Engineer: The target is 2-nitropropane dioxygenase from Fusarium solani, possibly just one domain, and the binder is a nanobody.

Target sequence: MPKPLDIDGFECAGHVGESDITNFILLSKARQTLKLPFIASGGFADGHGLAAALCLGTCGINMGTRFMCTQEAPIHDNVKEAIVRAEETDTTLVVRRWKNTTRFYKNKVALEALKVEKESTSGEFEELAPLVNGERFKEVFINGDLEFDVWITGQVMGLIHDIPTCDELVKIIVKEAKIALKEKLSILAPELKL

Starting design: QVQLQESGGGLVQAGGSLRLTCALSERAFRFNRLGWFRQPPGKEREFVASLHWNSGITHYTDSVKGRFTISRDNAENTLYLQMNSLKTEDTAVYYCAAGPSLYKGSTNWVKYWGQGTQVTVSS

Predicted complex (target, then binder):
């Protein structure tokens, strides 16, 4: 089964790769080098992000963390509230020492994992594995205990401020993108009077 | 500190019109979702209308569709509720609200409330 080309930037939740290249650069590079259409994941939460991604060369965006904050998302309200309250700096990266860098919501478990990774003299993944294997992450989503296990979110949390329905969210994003593009075209080409 | 301040309530005859105004503090914009609830006499507070500030997308409870219009003024930092074809059933204290979700059937996600303004519709 063919999958669409999907470009994952450093901003995304979960596995972020090892090169630390954000979508602002990565999408422009993809536009210059890829012949096929592509979509982008990571760093998008609203229609301004969609407008920017289109201008950088993508034909669309994919959003994970943004859709966790919807009425329909089957996760505890505490998780949705945590994302709405969070800043873009409330994630942390762990597992870099083993070249499997993963972005987690910055909770006590993730911070302990980061400490263990930084201070380990053995270099054995087994010291870290119980903290980052995520075997009980479902209990975070079911029970709303944000500190129970590691769980993933993107840096985009700092841009998420509401919990719409999925249908409303898509409508908001498309409408915001259209407004943003029209407004910025007016700056660049005021003679068009759009 | 977020502040929401309503004005424009009063007494009006059925079939009449009234426009409510809500002055917003800068912090109310963090959620980008603002709206109106009302509390009829002896009843719980219920959803009336909401607006997503940036896109202008609106939602209304069924009983006010076609009669009420929610709108905003970016320059004045103000939310409005234009109420036309008023009915006695519209009598209530009207509250401006802000929060991550302003949706039918729940106030759980409202973070900030105004003090309320009385609307009374006489027959």
């Amino acid at each position: 089964m063919p999958k669409p080309l999907d470009i994952d930037g450093f901003e995304c939740a979960g596995h972020v790769g090892e090169s630390d290249i954000t979508n602002f650069i990565l999408l422009s590079k993809a536009r210059q080098t890829l012949k096929l259409p592509f979509i982008a994941s990571g760093g998008f939460a609203d229609g301004h992000g969609l407008a920017a991604a289109l201008c950088l060369g993508t034909c669309g965006i994919n959003m994970g963390t943004r859709f966790m904050c919807t009425q329909e998302a089957p996760i505890h309200d505490n998780v949705k509230e945590a994302i709405v309250r969070a800043e873009e700096t409330d994630t942390t990266l762990v597992v870099r020492r083993w070249k499997n860098t993963t972005r987690f919501y910055k909770n006590k478990v993730a911070l302990e994992a980061l400490k263990v990774e930084k201070e380990s003299t053995s270099g054995e993944f087994e010291e870290l594995a119980p903290l980052v294997n995520g075997e009980r992450f479902k209990e975070v989503f079911i029970n709303g205990d944000l500190e129970f296990d590691v769980w993933i979110t993107g840096q985009v949390m700092g841009l998420i401020h509401d919990i719409p329905t999925c249908d409303e969210l898509v409508k908001i994003i498309v409408k915001e993108a259209k407004i943003a593009l029209k407004e910025k075209l007016s700056i660049l080409a005021p003679e068009l009077k759009l | 500190q977020v502040q929401l301040q309503e004005s424009g309530g009063g007494l009006v005859q059925a079939g009449g019109s009234l426009r409510l105004t809500c002055a917003l503090s800068e912090r109310a914009f963090r959620f980008n979702r603002l709206g109106w609830f009302r509390q009829p006499p002896g009843k719980e507070r219920e959803f009336v209308a909401s607006l997503h500030w940036n896109s202008g997308i609106t939602h209304y409870t069924d009983s006010v569709k076609g009669r009420f219009t929610i709108s905003r003024d970016n320059a004045e930092n103000t939310l409005y509720l234009q109420m036309n074809s008023l009915k006695t059933e519209d009598t209530a204290v009207y509250y401006c609200a802000a929060g991550p979700s302003l949706y039918k059937g729940s106030t759980n996600w409202v973070k900030y409330w105004g003090q309320g303004t009385q609307v009374t519709v006489s027959s």

How does it sit?

Analyst: Nothing here has been made or tested; structures and outcomes alike are computed. Numbering runs sequentially along each chain, without an antibody scheme. In the binder's CDR1, R30 and F31 lie near target V84, and R33 forms salt bridges with target D162 and E168. CDR2 rests on the target helix spanning E168 to E176. In CDR3, P100 hydrogen-bonds backbone to backbone with target I163, while W109 and K111 meet the helix carrying E81.

Engineer: Is G56A+Y103F an upgrade?

Analyst: No, a predicted downgrade. Binder G56 only grazes target K175, and binder Y103 only grazes T165. The variant has no reliable placement, so its contacts are unknown and neither substitution can be singled out.

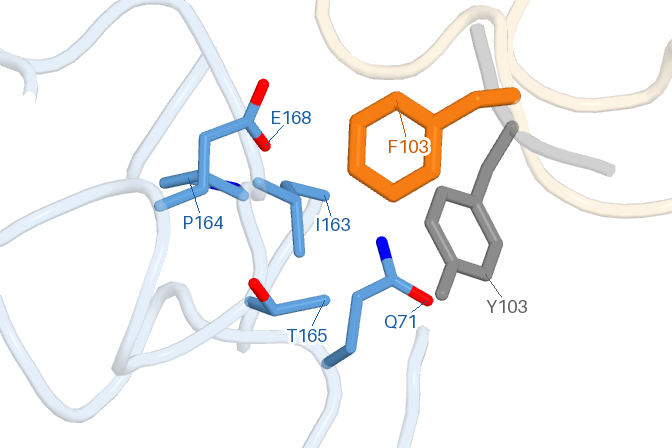
Y103F near target Q71, P164 and T165, with the old side chain gray, the new one orange and target residues blue. These views use one predicted model apiece and draw its polar contacts as dashes; some don't hold up in repeat predictions, and the text doesn't count them.

Engineer: Does N54Y improve on the best design so far?

Analyst: No, it is predicted to be a step backward. N54 in CDR2 rests against target E176. Tyrosine may be too bulky there, though the binding mode is too uncertain to tell.

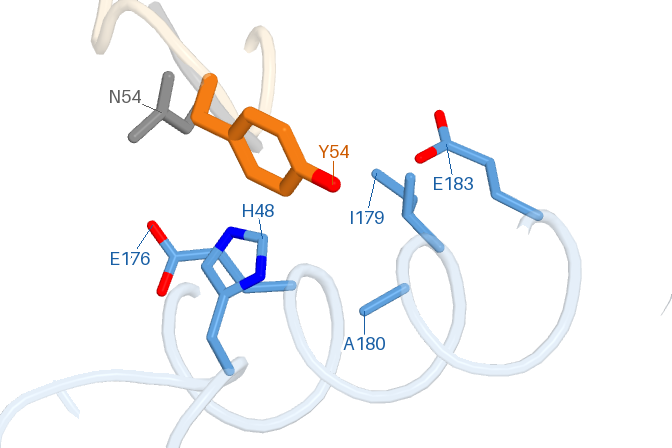
N54Y beside target E176, I179 and A180.

Engineer: Does R30A enhance binding?

Analyst: No, it is expected to reduce binding. Binder R30 hydrogen-bonds to the backbone of target V84 and R85, which alanine's side chain cannot do. That may be the cost, but the variant cannot be placed with confidence.

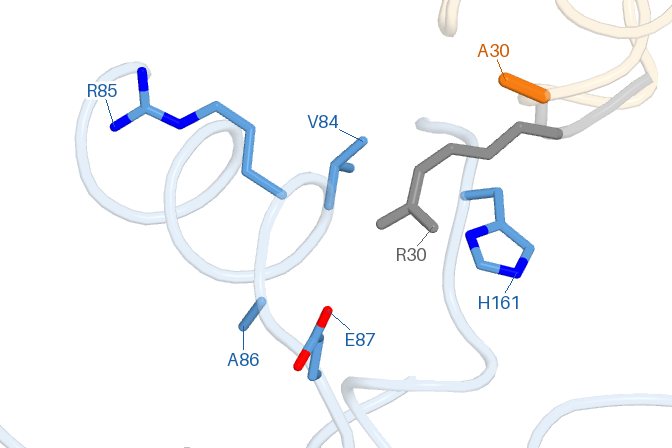
R30A near target V84, R85 and E87.

Engineer: Is F31E+G56Y a gain or a loss?

Analyst: Seemingly a loss in predicted binding, with no dependable pose. Glutamate replaces the ring that covers hydrophobic target V84, and tyrosine adds bulk near K175. Either could be responsible.

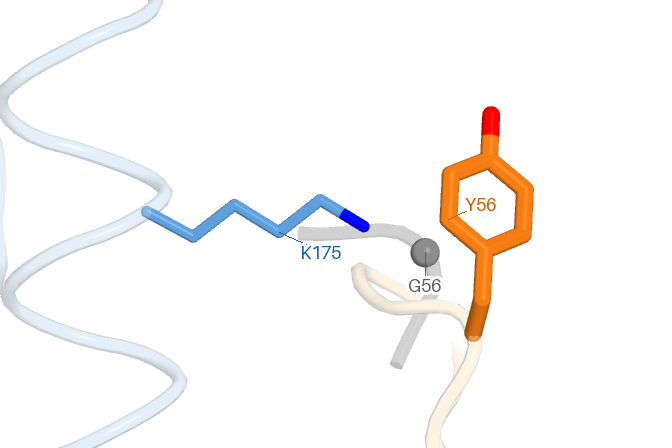
G56Y beside target K175.

Engineer: Would G56N+P100I be an upgrade?

Analyst: No, it is modelled as a downgrade. Binder P100 nestles against target V84, D162 and I163, and its rigidity may support the backbone bond to I163. But G56 changes too, and the new arrangement is unresolved.

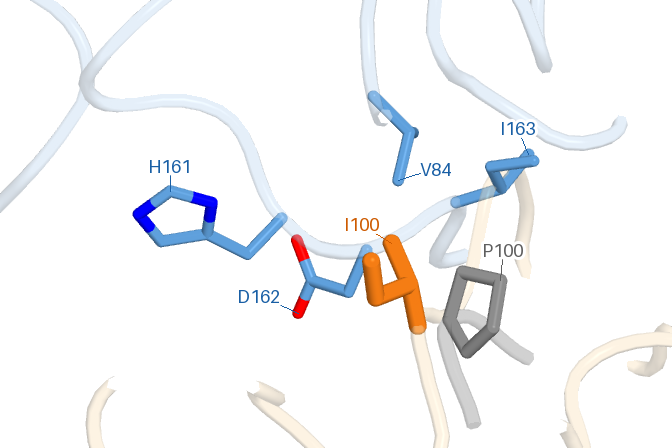
P100I, overlaid on the earlier design's pose, with target V84, D162 and I163.

Engineer: Is H59F+P100V an improvement?

Analyst: No, a predicted step backward, again without a trustworthy pose. Phenylalanine cannot keep binder H59's hydrogen bond to target E168, and valine removes the proline ring. Their effects cannot be separated.

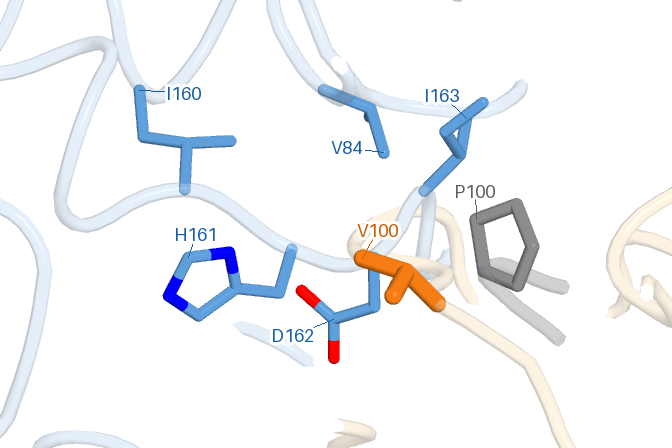
P100V, overlaid on the earlier design's pose, near target V84, D162 and I163.

Engineer: Does R30K+F31P strengthen binding?

Analyst: No, computed binding weakens. Lysine keeps the charge but offers less hydrogen bonding to the target backbone, while proline removes the aromatic ring at V84 and may bend CDR1. No clear pose emerges to check either idea.

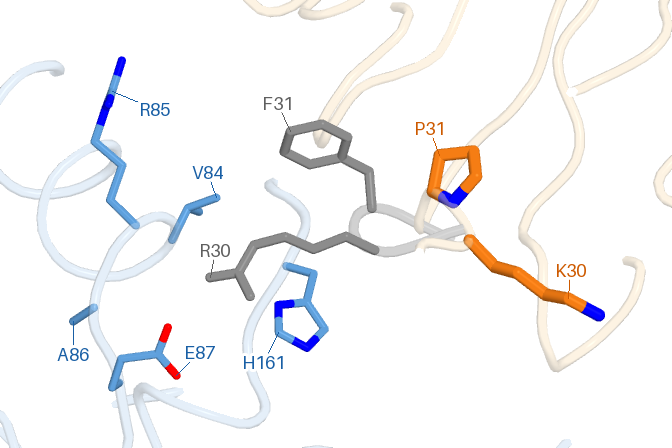
R30K+F31P, overlaid on the earlier design's pose, near target V84, R85 and H161.

Engineer: Gain or loss for N54R+S55D?

Analyst: A loss, by prediction. These CDR2 positions lie against target I172, K175 and E176. The new charges look complementary, but aspartate may sit poorly beside hydrophobic I172. With the placement uncertain, that is speculation.

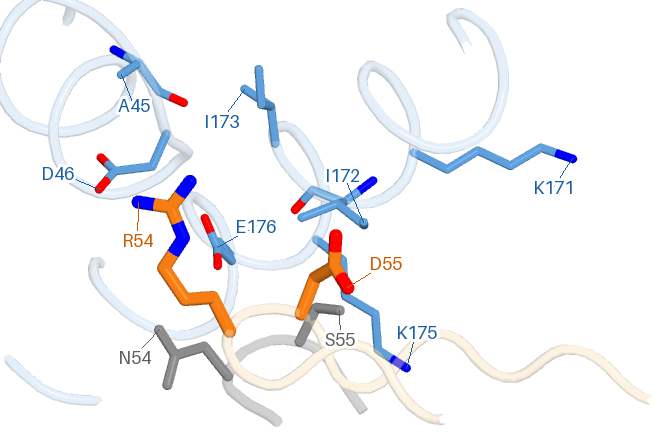
N54R+S55D, overlaid on the earlier design's pose, with target I172, K175 and E176.

Engineer: Is N32R+R33Y an upgrade?

Analyst: Yes, a large predicted upgrade, and it becomes the best design so far. Binder N32 has no steady contact, whereas R32 lies against target H161 and D162 and bonds backbone to backbone with H161. Y33 gives up the salt bridges, but packs against D162 and P164 and hydrogen-bonds to E168. Binder H52 also gains a hydrogen bond to D162, though S55 stops packing against K175. Together, the substitutions seem to fit CDR1 more closely to this target loop.

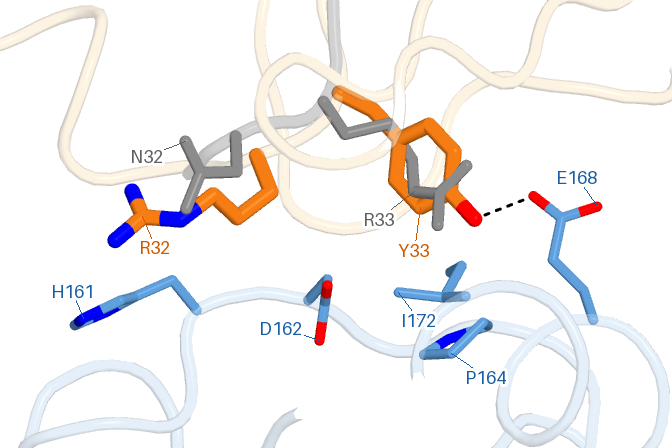
N32R+R33Y against target H161, D162, P164 and E168.

Engineer: Does F31Y+N108K improve on that?

Analyst: Yes, a predicted improvement, and both substitutions carry forward. Y31 still covers target V84. In CDR3, N108 has no lasting contact, while K108 forms a salt bridge with target D77. Binder Y103 also settles against Q71. The charge pairing is a plausible reason, but neither substitution appears alone.

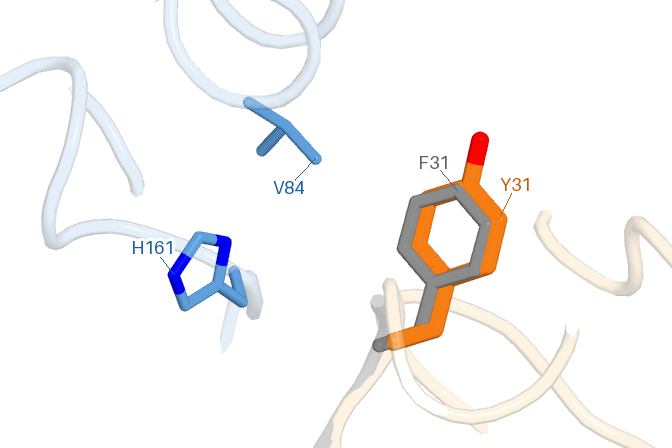
F31Y beside target V84 and H161.

Engineer: Does Y103D enhance binding?

Analyst: No, predicted binding is about the same, so Y103 stays. Aspartate loses the ring's contacts with target Q71 and T165. Binder S101 also lets go of Q71 and I163, and R30 loses its bond to the V84 backbone. The contacts do not explain why this costs so little.

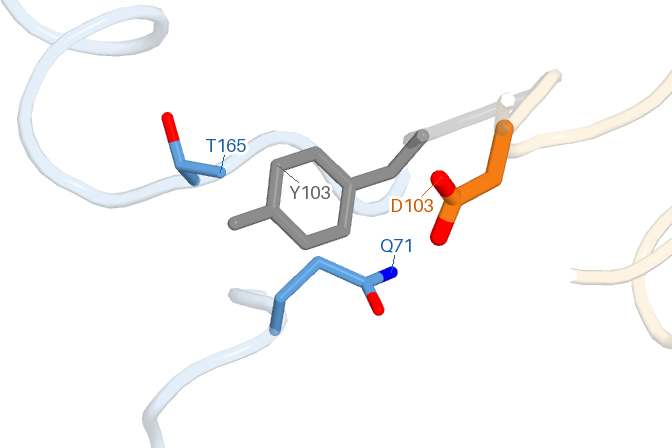
Y103D near target Q71 and T165.

Engineer: Is Y33R+Y103K a gain or a loss?

Analyst: A large predicted loss. Binder R33 regains its salt bridges with target D162 and E168 but leaves P164, and R32 loses its backbone bond to H161. K103 trades packing for a hydrogen bond to target Q71. Since position 103 tolerates aspartate, Y33R is the likelier cause, though lysine could contribute.

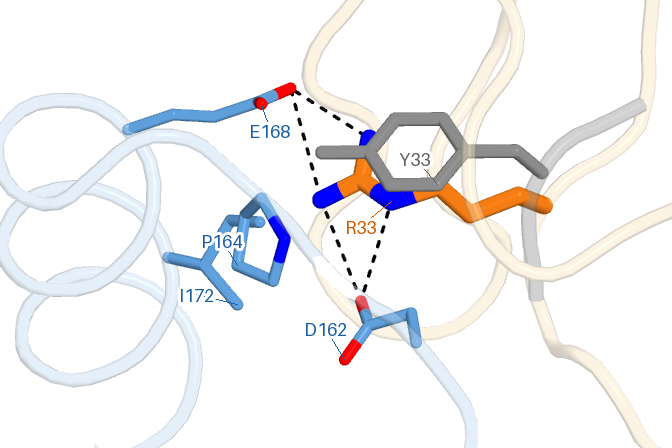
Y33R with target D162, P164 and E168.

Engineer: Is W109Y an upgrade?

Analyst: No, a computed downgrade. Binder W109 spreads across target D77, E81 and I163. Tyrosine keeps the E81 and I163 contacts and swaps packing on D77 for a hydrogen bond. The broader tryptophan ring probably fills this patch better.

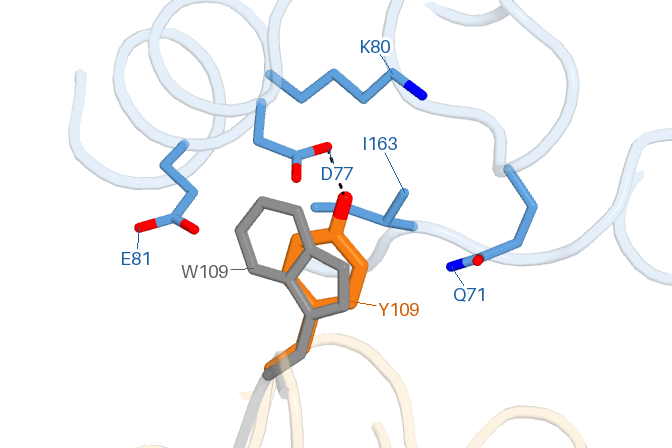
W109Y among target D77, E81 and I163.

Engineer: Does L102F improve on the best design so far?

Analyst: Yes, it is a predicted improvement and is kept. Neither side chain at this CDR3 position touches the target steadily. Elsewhere, binder N54 gains contact with target E176 and R30 stops packing against R85. Phenylalanine might steady the loop, but the contacts give no clear explanation.

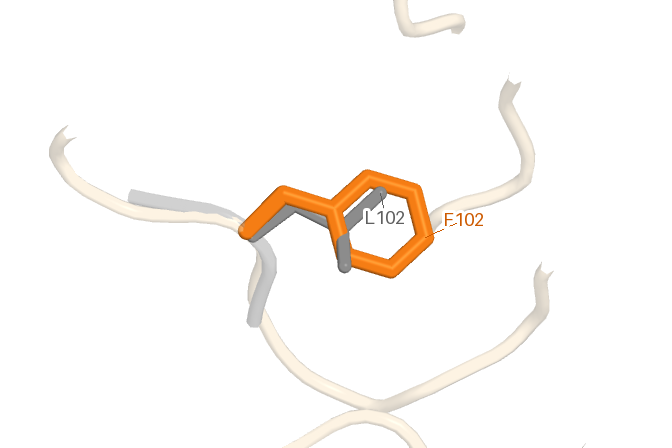
L102F, with no target residue close enough to be drawn.

Engineer: Does S101I enhance binding?

Analyst: No, it sharply reduces predicted binding. Binder S101 hydrogen-bonds to target Q71 and touches I163. Isoleucine packs against Q71, I163 and P164 but cannot make that bond, and binder N54 loses E176. The site appears to suit a small polar side chain.

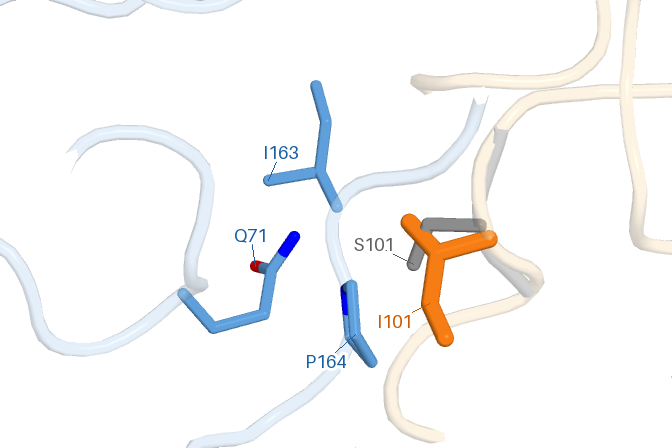
S101I against target Q71, I163 and P164.

Engineer: Gain or loss for Y33R+W109Y?

Analyst: Seemingly a large loss in modelled binding. Y109 again trades packing for a hydrogen bond to target D77. R33 restores the salt bridges but gives up packing on D162 and P164, and binder R32 loses hold of H161 and D162. W109Y alone costs less, albeit before L102F, which suggests Y33R adds to the damage.

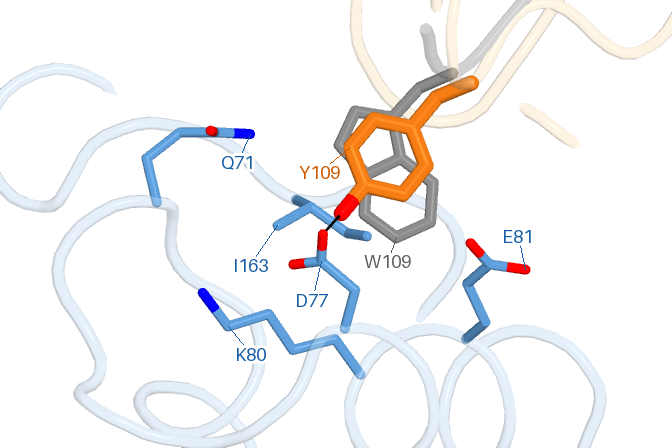
W109Y beside target D77, K80, E81 and I163.

Engineer: Which design is best overall?

Analyst: The one carrying F31Y+N32R+R33Y+L102F+N108K. It has a confidently modelled interface and is predicted to bind far better than the start.

Final design: QVQLQESGGGLVQAGGSLRLTCALSERAFRYRYLGWFRQPPGKEREFVASLHWNSGITHYTDSVKGRFTISRDNAENTLYLQMNSLKTEDTAVYYCAAGPSFYKGSTKWVKYWGQGTQVTVSS

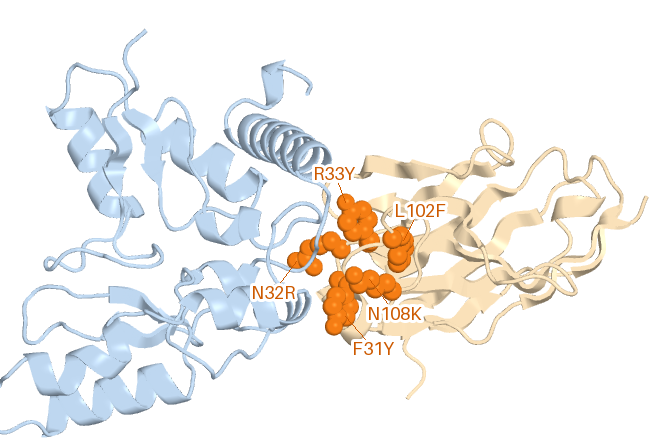
The final complex, with the target pale blue, the binder pale orange and side chains that differ from the start as orange spheres.

Engineer: What does this target want from a binder?

Analyst: The predictions favor a close fit to the target loop from H161 to P164, with backbone bonds from binder R32 and P100, the ring of Y33 over D162 and P164, and a small hydrogen-bonding S101 at target Q71. Along the target helix from D77 to V84, they favor the broad W109, an aromatic at binder position 31, and lysines at 108 and 111 facing D77 and E81. Binder R30, now paired with target E87, is worth keeping, as is the original CDR2 along E168 to E176. Phenylalanine at binder position 102 seems to help indirectly, and 103 looks more forgiving.

They disfavor alanine at binder position 30, tyrosine at 54 or 109, isoleucine at 101 and, from paired substitutions, a return to arginine at 33. Variants replacing G56 or P100 also fare worse, though always with a second substitution. Even on this acidic surface, the predictions do not favor a salt bridge or hydrogen bond that comes at the expense of aromatic packing at positions 33 and 109.